# Design review of a nanobody against a Devosia DUF2147 protein

Target, a DUF2147 domain-containing protein from Devosia (possibly one domain of it): MRDSRYDVTLCGDGTQLCAELVWLGNGADNAENLPYLNTLLIDHAQQTRPNQWKGDLHIYGQTAAGTITQVSADQITLKGCVAFVICKSYQMYRYVE

Starting nanobody: EVQLAESGGGLVEPGGSLRLSCAASGRTSGLYAMGWGRQAPGKQRELVATIISEGRIIYVDSVKGRFTISRDNAKNTVYLQMNSLKPEDTAVYYCNAVRDGFLNLWKLSWGQGTQVTVSS

The predicted pose of the binder on its target:
């Protein structure tokens, strides 16, 4: 069961990517995370390839270098890097009610 | 929150040595990495060295062979041994720590910094 949901859209001039945190649950709806609910975690990331965007990821009052890759119609990989060289990838799947 | 306390900065002549320490306290479960950045006057903060929980170490090229990062996991403390210091090493040195956050993303914390000055 997932603990967060995101609204991922094309924004700006229609080629840029935005992602808003729209739901938290299953223990993630806690005091550390609730301040970011309904905020843009990715704001106007720039398209670098047909299936890839790069931009800043905003969470915990911090900015991380983010790479977003659409790997299929239903799956996005988000890679975030902090402290210059510390990177981790996160898989996001299309939500189905 | 992770709190970071740096120490060991000071004034040293070229060719000298300093040892920096940084102790992490507070929310230290899930610490993934600890390391050092530095910021010289009028410049952006840059990587110096980082040590990851698996033991992998990364240095910026300008300090390789001169600086050694090490960690005492029992104390959540990281050290930076700085040898053969040069005037271009003059900067405020900032400790950082990376712990797990939600979304498999990391939460980065920085210390207040310790001044290192290399001058004749």
């Amino acid at each position: 069961m997932r603990d967060s949901r995101y609204d991922v859209t094309l924004c700006g001039d229609g080629t840029q990517l935005c992602a808003e945190l729209v739901w938290l649950g299953n223990g993630a709806d806690n005091a550390e995370n609730l301040p970011y609910l309904n905020t843009l975690l990715i704001d106007h990331a720039q398209q670098t390839r047909p299936n890839q965007w790069k931009g800043d990821l905003h969470i915990y009052g911090q900015t991380a270098a983010g790479t977003i890759t659409q790997v299929s119609a239903d799956q996005i990989t988000l890679k975030g890097c902090v402290a210059f060289v510390i990177c981790k990838s996160y898989q996001m799947y299309r939500y189905v009610e | 929150e992770v709190q970071l306390a740096e120490s060991g900065g000071g004034l040293v002549e070229p060719g000298g040595s300093l040892r920096l320490s940084c102790a992490a306290s507070g929310r230290t479960s899930g610490l993934y990495a600890m390391g050092w950045g530095r910021q010289a006057p009028g410049k952006q903060r840059e990587l110096v060295a980082t040590i990851i929980s698996e033991g992998r170490i990364i240095y910026v090229d300008s300090v390789k062979g001169r600086f050694t990062i090490s960690r005492d996991n029992a104390k959540n403390t990281v050290y930076l041994q700085m040898n053969s210091l040069k005037p271009e090493d003059t900067a405020v040195y900032y400790c950082n720590a990376v712990r797990d956050g939600f979304l498999n993303l990391w939460k980065l914390s920085w210390g207040q910094g310790t001044q290192v000055t290399v001058s004749s």

The target site combines strand residues, including Tyr6, Ile59, Gln62, Val82, Ile86, Lys88 and Tyr90, with loop residues such as Asn30, Glu32, Asn33, Tyr60 and Phe84. Both chains are numbered sequentially, without an antibody numbering scheme. All structures and outcomes here are computed predictions, untested by experiment. The starting nanobody, which has no reliable modelled pose, is the first running best.

1. The Leu105 to Phe substitution in CDR3 greatly enhances predicted affinity. The binder now settles into a pose, with Phe105 against target Leu57, Ile59, Leu78 and Tyr90. The larger, flat ring plausibly fills this hydrophobic pocket better than leucine. This design becomes the running best.

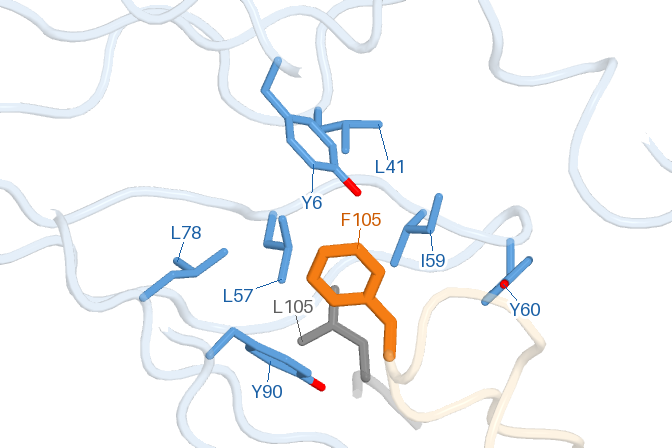
Leu105 to Phe near target Leu57, Ile59, Leu78 and Tyr90, with the old side chain gray, the new one orange and target residues blue. Dashes in these pictures mark polar contacts in a single prediction; the description keeps to bonds found in a majority of the models.

2. If you change Phe105 to Asp, predicted binding falls sharply. The ring's contacts are lost, along with any reliable pose. Burying a carboxylate among nonpolar side chains is likely costly. Phe105 stays.

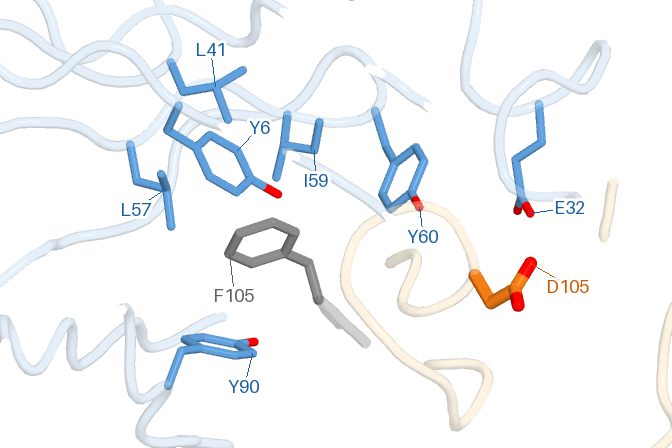
Phe105 to Asp, overlaid on the earlier pose, near target Leu57, Ile59 and Tyr90.

3. Between the running best and a design with Phe102 to Ser and Trp106 to Leu, both in CDR3, the better predicted binder is the variant. Phe102 lies against target Gly27 and Ala28, whereas serine hydrogen-bonds to target Asn30, Glu32 and Asn33, apparently suiting this polar loop. Leu106 keeps tryptophan's backbone bonds to target Gln62 and Tyr90 and its contacts with Val82, Ile86 and Lys88, adding Cys87. Binder Tyr32 also gains a bond to that cysteine's backbone. Neither edit can be credited alone, and both carry forward.

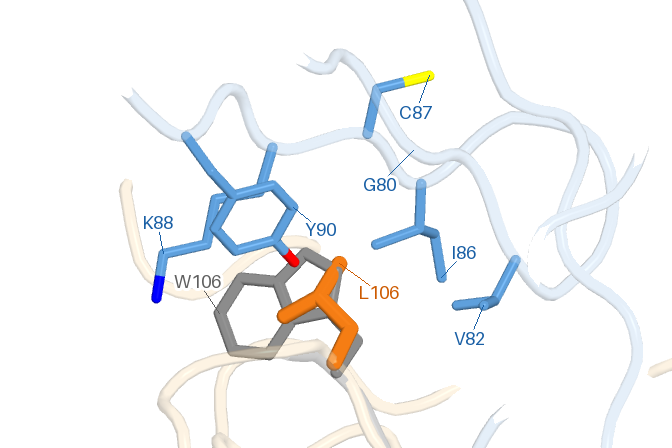
Trp106 to Leu beside target Val82, Ile86, Cys87, Lys88 and Tyr90.

4. Gly101 to His in CDR3 is expected to impair binding. Glycine only grazes target Glu32 and Tyr60. Histidine rests against Tyr60, but binder Ser102 loses its bond to target Asn30 and its backbone bond to Glu32, and binder Leu47 leaves target Phe84. The added bulk may displace the loop. Gly101 stays.

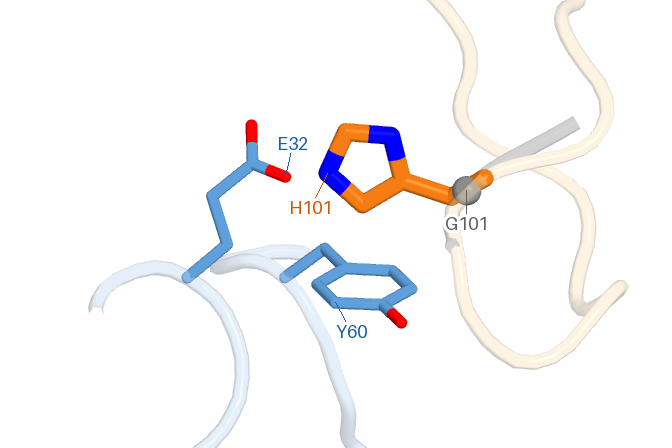
Gly101 to His beside target Glu32 and Tyr60.

5. The Leu106 to His and Leu108 to Glu substitutions in CDR3 together reduce predicted affinity. Both positions keep their backbone bonds. His106 loses target Cys87, and Glu108 trades a nonpolar contact with target Ala83 for a bond to its backbone. Binder Tyr32 loses its Cys87 bond, and Phe105 shifts from target Tyr6 and Leu57 toward Leu41. Histidine or glutamate may sit poorly beside target Val82. Neither is kept.

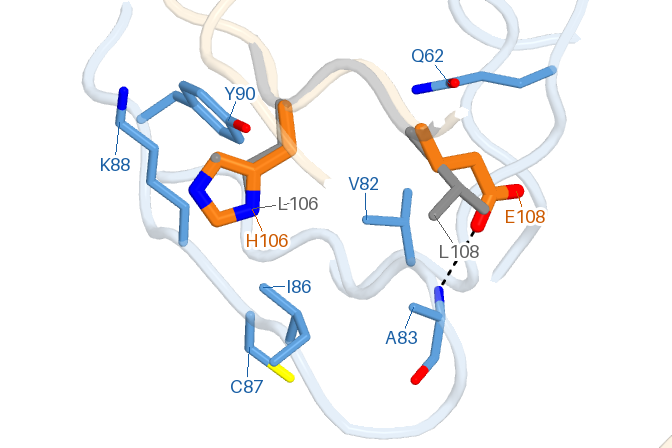
Leu106 to His and Leu108 to Glu near target Gln62, Val82, Ala83 and Ile86.

6. If you change Leu108 to Ser, predicted binding goes up. Serine keeps the backbone bond to target Gln62 and the contact with Val82, but gives up Ala83. Binder Trp110 now reaches that alanine, and binder Ile52 meets target Ile86. The smaller side chain may let its neighbours seat more closely. This design becomes the running best.

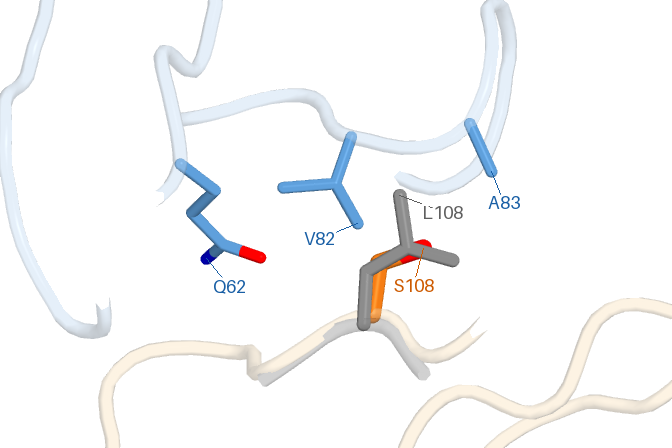
Leu108 to Ser beside target Gln62, Val82 and Ala83.

7. Between the running best and the Gly30 to Glu design, neither is clearly the better predicted binder. This CDR1 position makes no lasting target contact in either, which probably explains its tolerance. Elsewhere, binder Asn104 and Phe105 gain contacts with target Tyr90 and Met92 respectively, while binder Ile52 leaves target Ile86 and binder Lys107 loses its salt bridge to target Glu32. Gly30 stays.

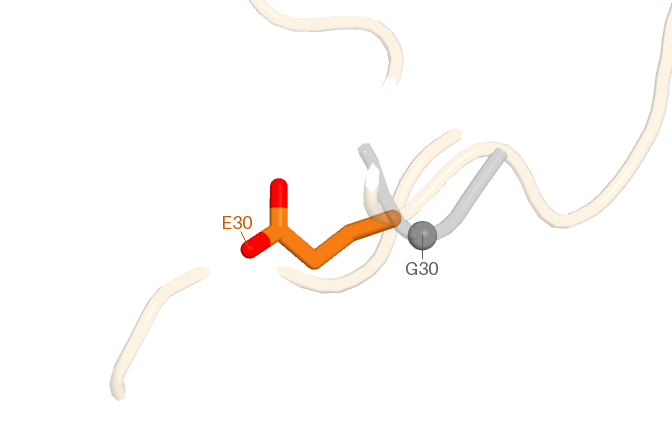
Gly30 to Glu, with no target residue close enough to draw.

8. Met34 to Ala in CDR1 with Ile52 to Tyr in CDR2 makes little difference to predicted binding. Position 34 has no consistent target contact either way. Tyr52 exchanges isoleucine's contact with target Ile86 for a hydrogen bond to the Val85 backbone, while binder Ile58 leaves Val85. Gains and losses may cancel, and neither edit is kept.

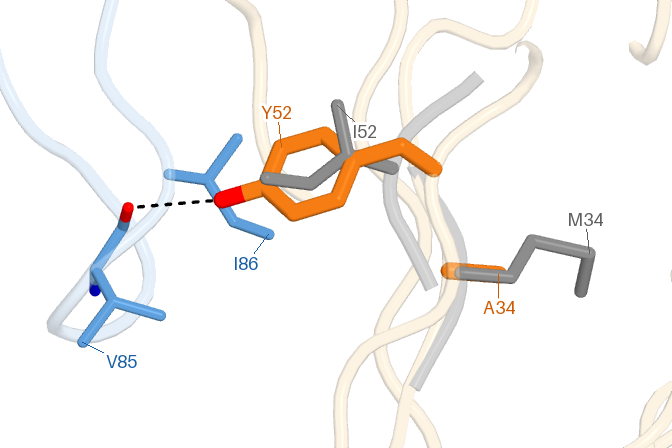
Ile52 to Tyr and Met34 to Ala, with target Val85 and Ile86.

9. The Asn104 to Gly substitution in CDR3 is roughly neutral for predicted affinity. Asparagine makes a backbone hydrogen bond with target Lys88, whereas glycine only brushes Lys88 and Tyr90. Binder Ile52 also leaves target Ile86. Neither lost contact seems essential. Asn104 stays.

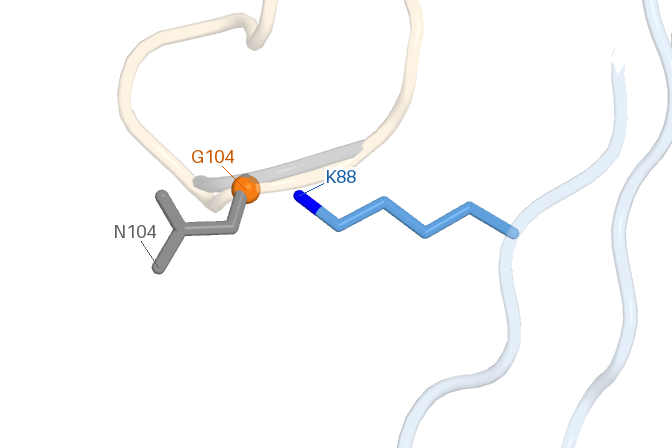
Asn104 to Gly beside target Lys88.

10. If you change Ile52 to Tyr and Ile58 to Lys, both in CDR2, predicted binding goes up. The isoleucines contact target Ile86 and Val85 respectively, but Tyr52 only skims these residues and Lys58 makes no lasting contact. Binder Leu47 moves from target Phe84 to Ile86. These contacts do not explain the gain. Tyr52 also appears in the neutral design 8, but neither edit is tested alone. Both carry forward.

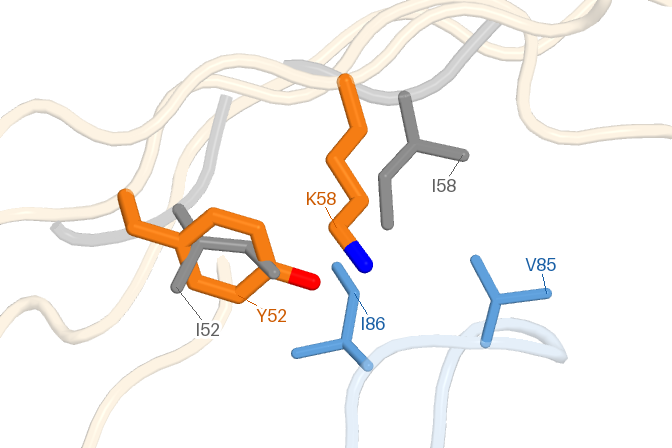
Ile52 to Tyr and Ile58 to Lys near target Val85 and Ile86.

11. Between the running best and the Ser102 to Asp design, the better predicted binder is the running best. Aspartate keeps the bond to target Asn30 and the backbone bonds to Glu32 and Tyr60, but loses serine's side-chain bonds to Glu32 and Asn33. It also puts a negative charge against Glu32, where repulsion is likely. Ser102 stays.

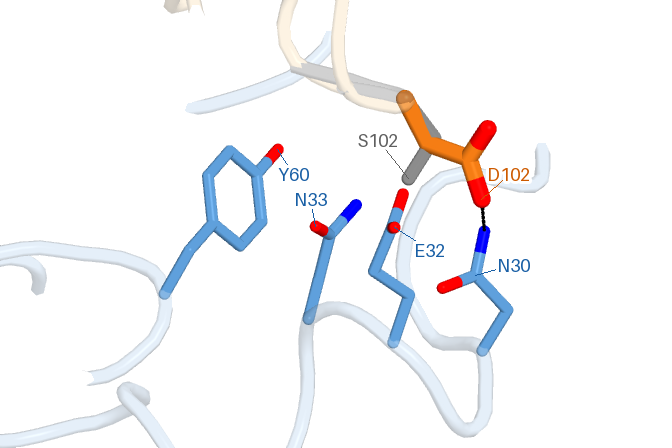
Ser102 to Asp among target Asn30, Glu32, Asn33 and Tyr60.

12. Tyr32 to Phe in CDR1 with Asp100 to Asn in CDR3 is expected to make little difference to binding. Phe32 keeps the ring contacts with target Ile86 and Lys88 but lacks the hydroxyl that bonds to the Cys87 backbone. Asn100 replaces the salt bridge to Lys88 with a hydrogen bond. Both original polar interactions appear dispensable. The running best is unchanged.

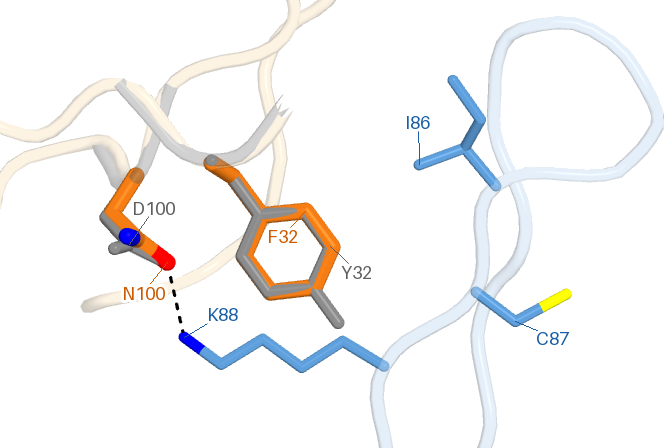
Tyr32 to Phe and Asp100 to Asn near target Ile86, Cys87 and Lys88.

13. The Leu103 to Thr and Asn104 to Val substitutions in CDR3 are together about neutral for predicted affinity. Position 103 moves from target Leu24 and Asn33 to Glu32 and Tyr60. Val104 takes over its backbone bond to Tyr60, giving up the one to target Lys88. Binder Ser102 now bonds to target Asn30 and Asn33 through backbone instead of side chain, and loses its backbone bond to Glu32. The loop seems to find an equivalent arrangement. Neither edit is kept.

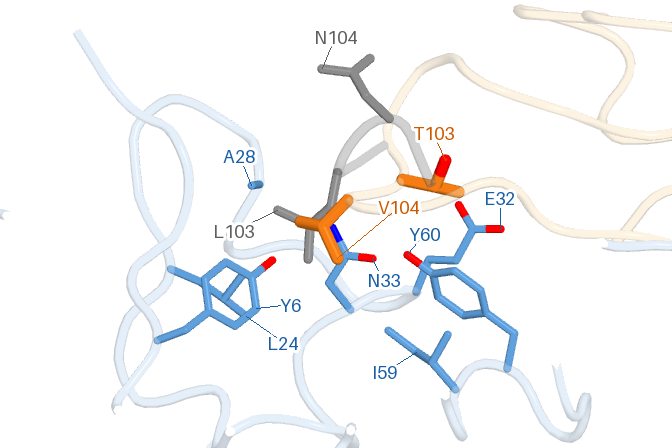
Leu103 to Thr and Asn104 to Val near target Leu24, Glu32, Asn33 and Tyr60.

14. If you change Val98 to Gly, predicted binding drops steeply. Valine, at the base of CDR3, sits against target Val82 and Ile86, and with glycine no dependable pose remains. Removing the side chain probably leaves a hydrophobic gap and may loosen the loop. Val98 stays.

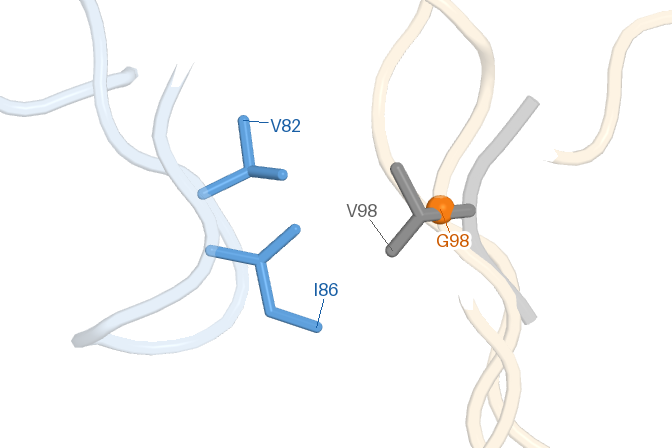
Val98 to Gly, overlaid on the earlier pose, beside target Val82 and Ile86.

15. Between the running best and a design with Tyr32 to Phe and Asp100 to Tyr, neither is clearly the better predicted binder. Phe32 again keeps its ring contacts without the bond to target Cys87. Tyr100 lies along target Lys88 in place of the salt bridge, again suggesting that this charge is optional. Binder Asn104 loses its Lys88 bond, and Phe105 trades target Leu41 for Leu57. The running best stands.

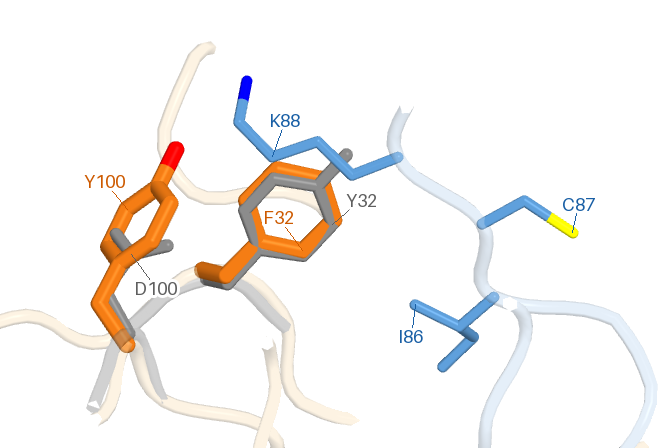
Tyr32 to Phe and Asp100 to Tyr near target Ile86, Cys87 and Lys88.

16. Gly101 to Lys with Leu106 to Ser is expected to impair binding severely. The model no longer places the binder reliably. Lysine may crowd the spot where glycine grazes target Glu32 and Tyr60, while serine may be too small and polar to replace leucine against target Val82, Ile86, Cys87 and Lys88. Either or both could be responsible, and neither is kept.

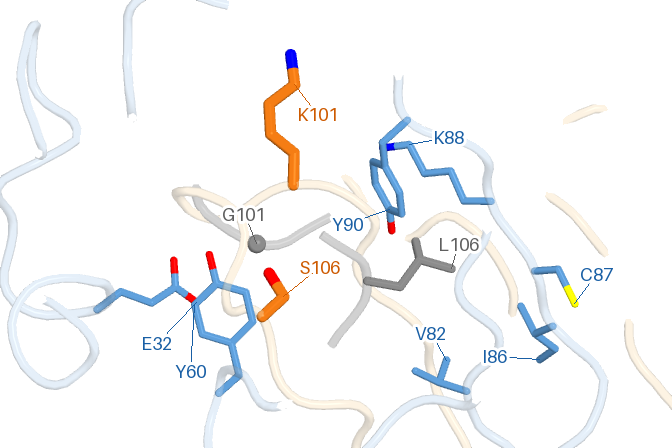
Leu106 to Ser and Gly101 to Lys, overlaid on the earlier pose, near target Glu32, Tyr60, Val82 and Ile86.

The best overall is design 10, which has a confidently modelled interface and is predicted to bind far better than the start. It carries Tyr52, Lys58, Ser102, Phe105, Leu106 and Ser108.

Its sequence: EVQLAESGGGLVEPGGSLRLSCAASGRTSGLYAMGWGRQAPGKQRELVATIYSEGRIKYVDSVKGRFTISRDNAKNTVYLQMNSLKPEDTAVYYCNAVRDGSLNFLKSSWGQGTQVTVSS

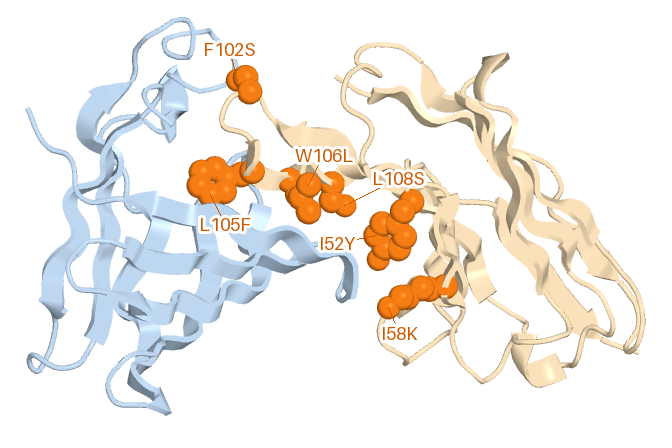
The final complex, with the target pale blue, the binder pale orange and side chains that differ from the start as orange spheres.

Against this target, the predictions favor an interface carried by CDR3. Binder position 105 wants an aromatic ring, phenylalanine here, in the pocket of target Tyr6, Leu41, Ile59, Leu78 and Tyr90. Target Val82 and Ile86 want hydrophobic cover, supplied by binder Val98 and Leu106, while the backbone at binder 106 and 108 bonds to target Gln62. Small residues suit the rest: glycine at 101, serine at 108, and an uncharged hydrogen-bonding serine at 102 facing target Asn30, Glu32 and Asn33. Binder positions 30, 32, 100, 103 and 104 tolerate the edits tried.

The predictions disfavor an acid at binder 102 or 105, added bulk at 101 and loss of the side chain at 98. Polar residues at 106 also look unfavorable, though they are tested only alongside other edits.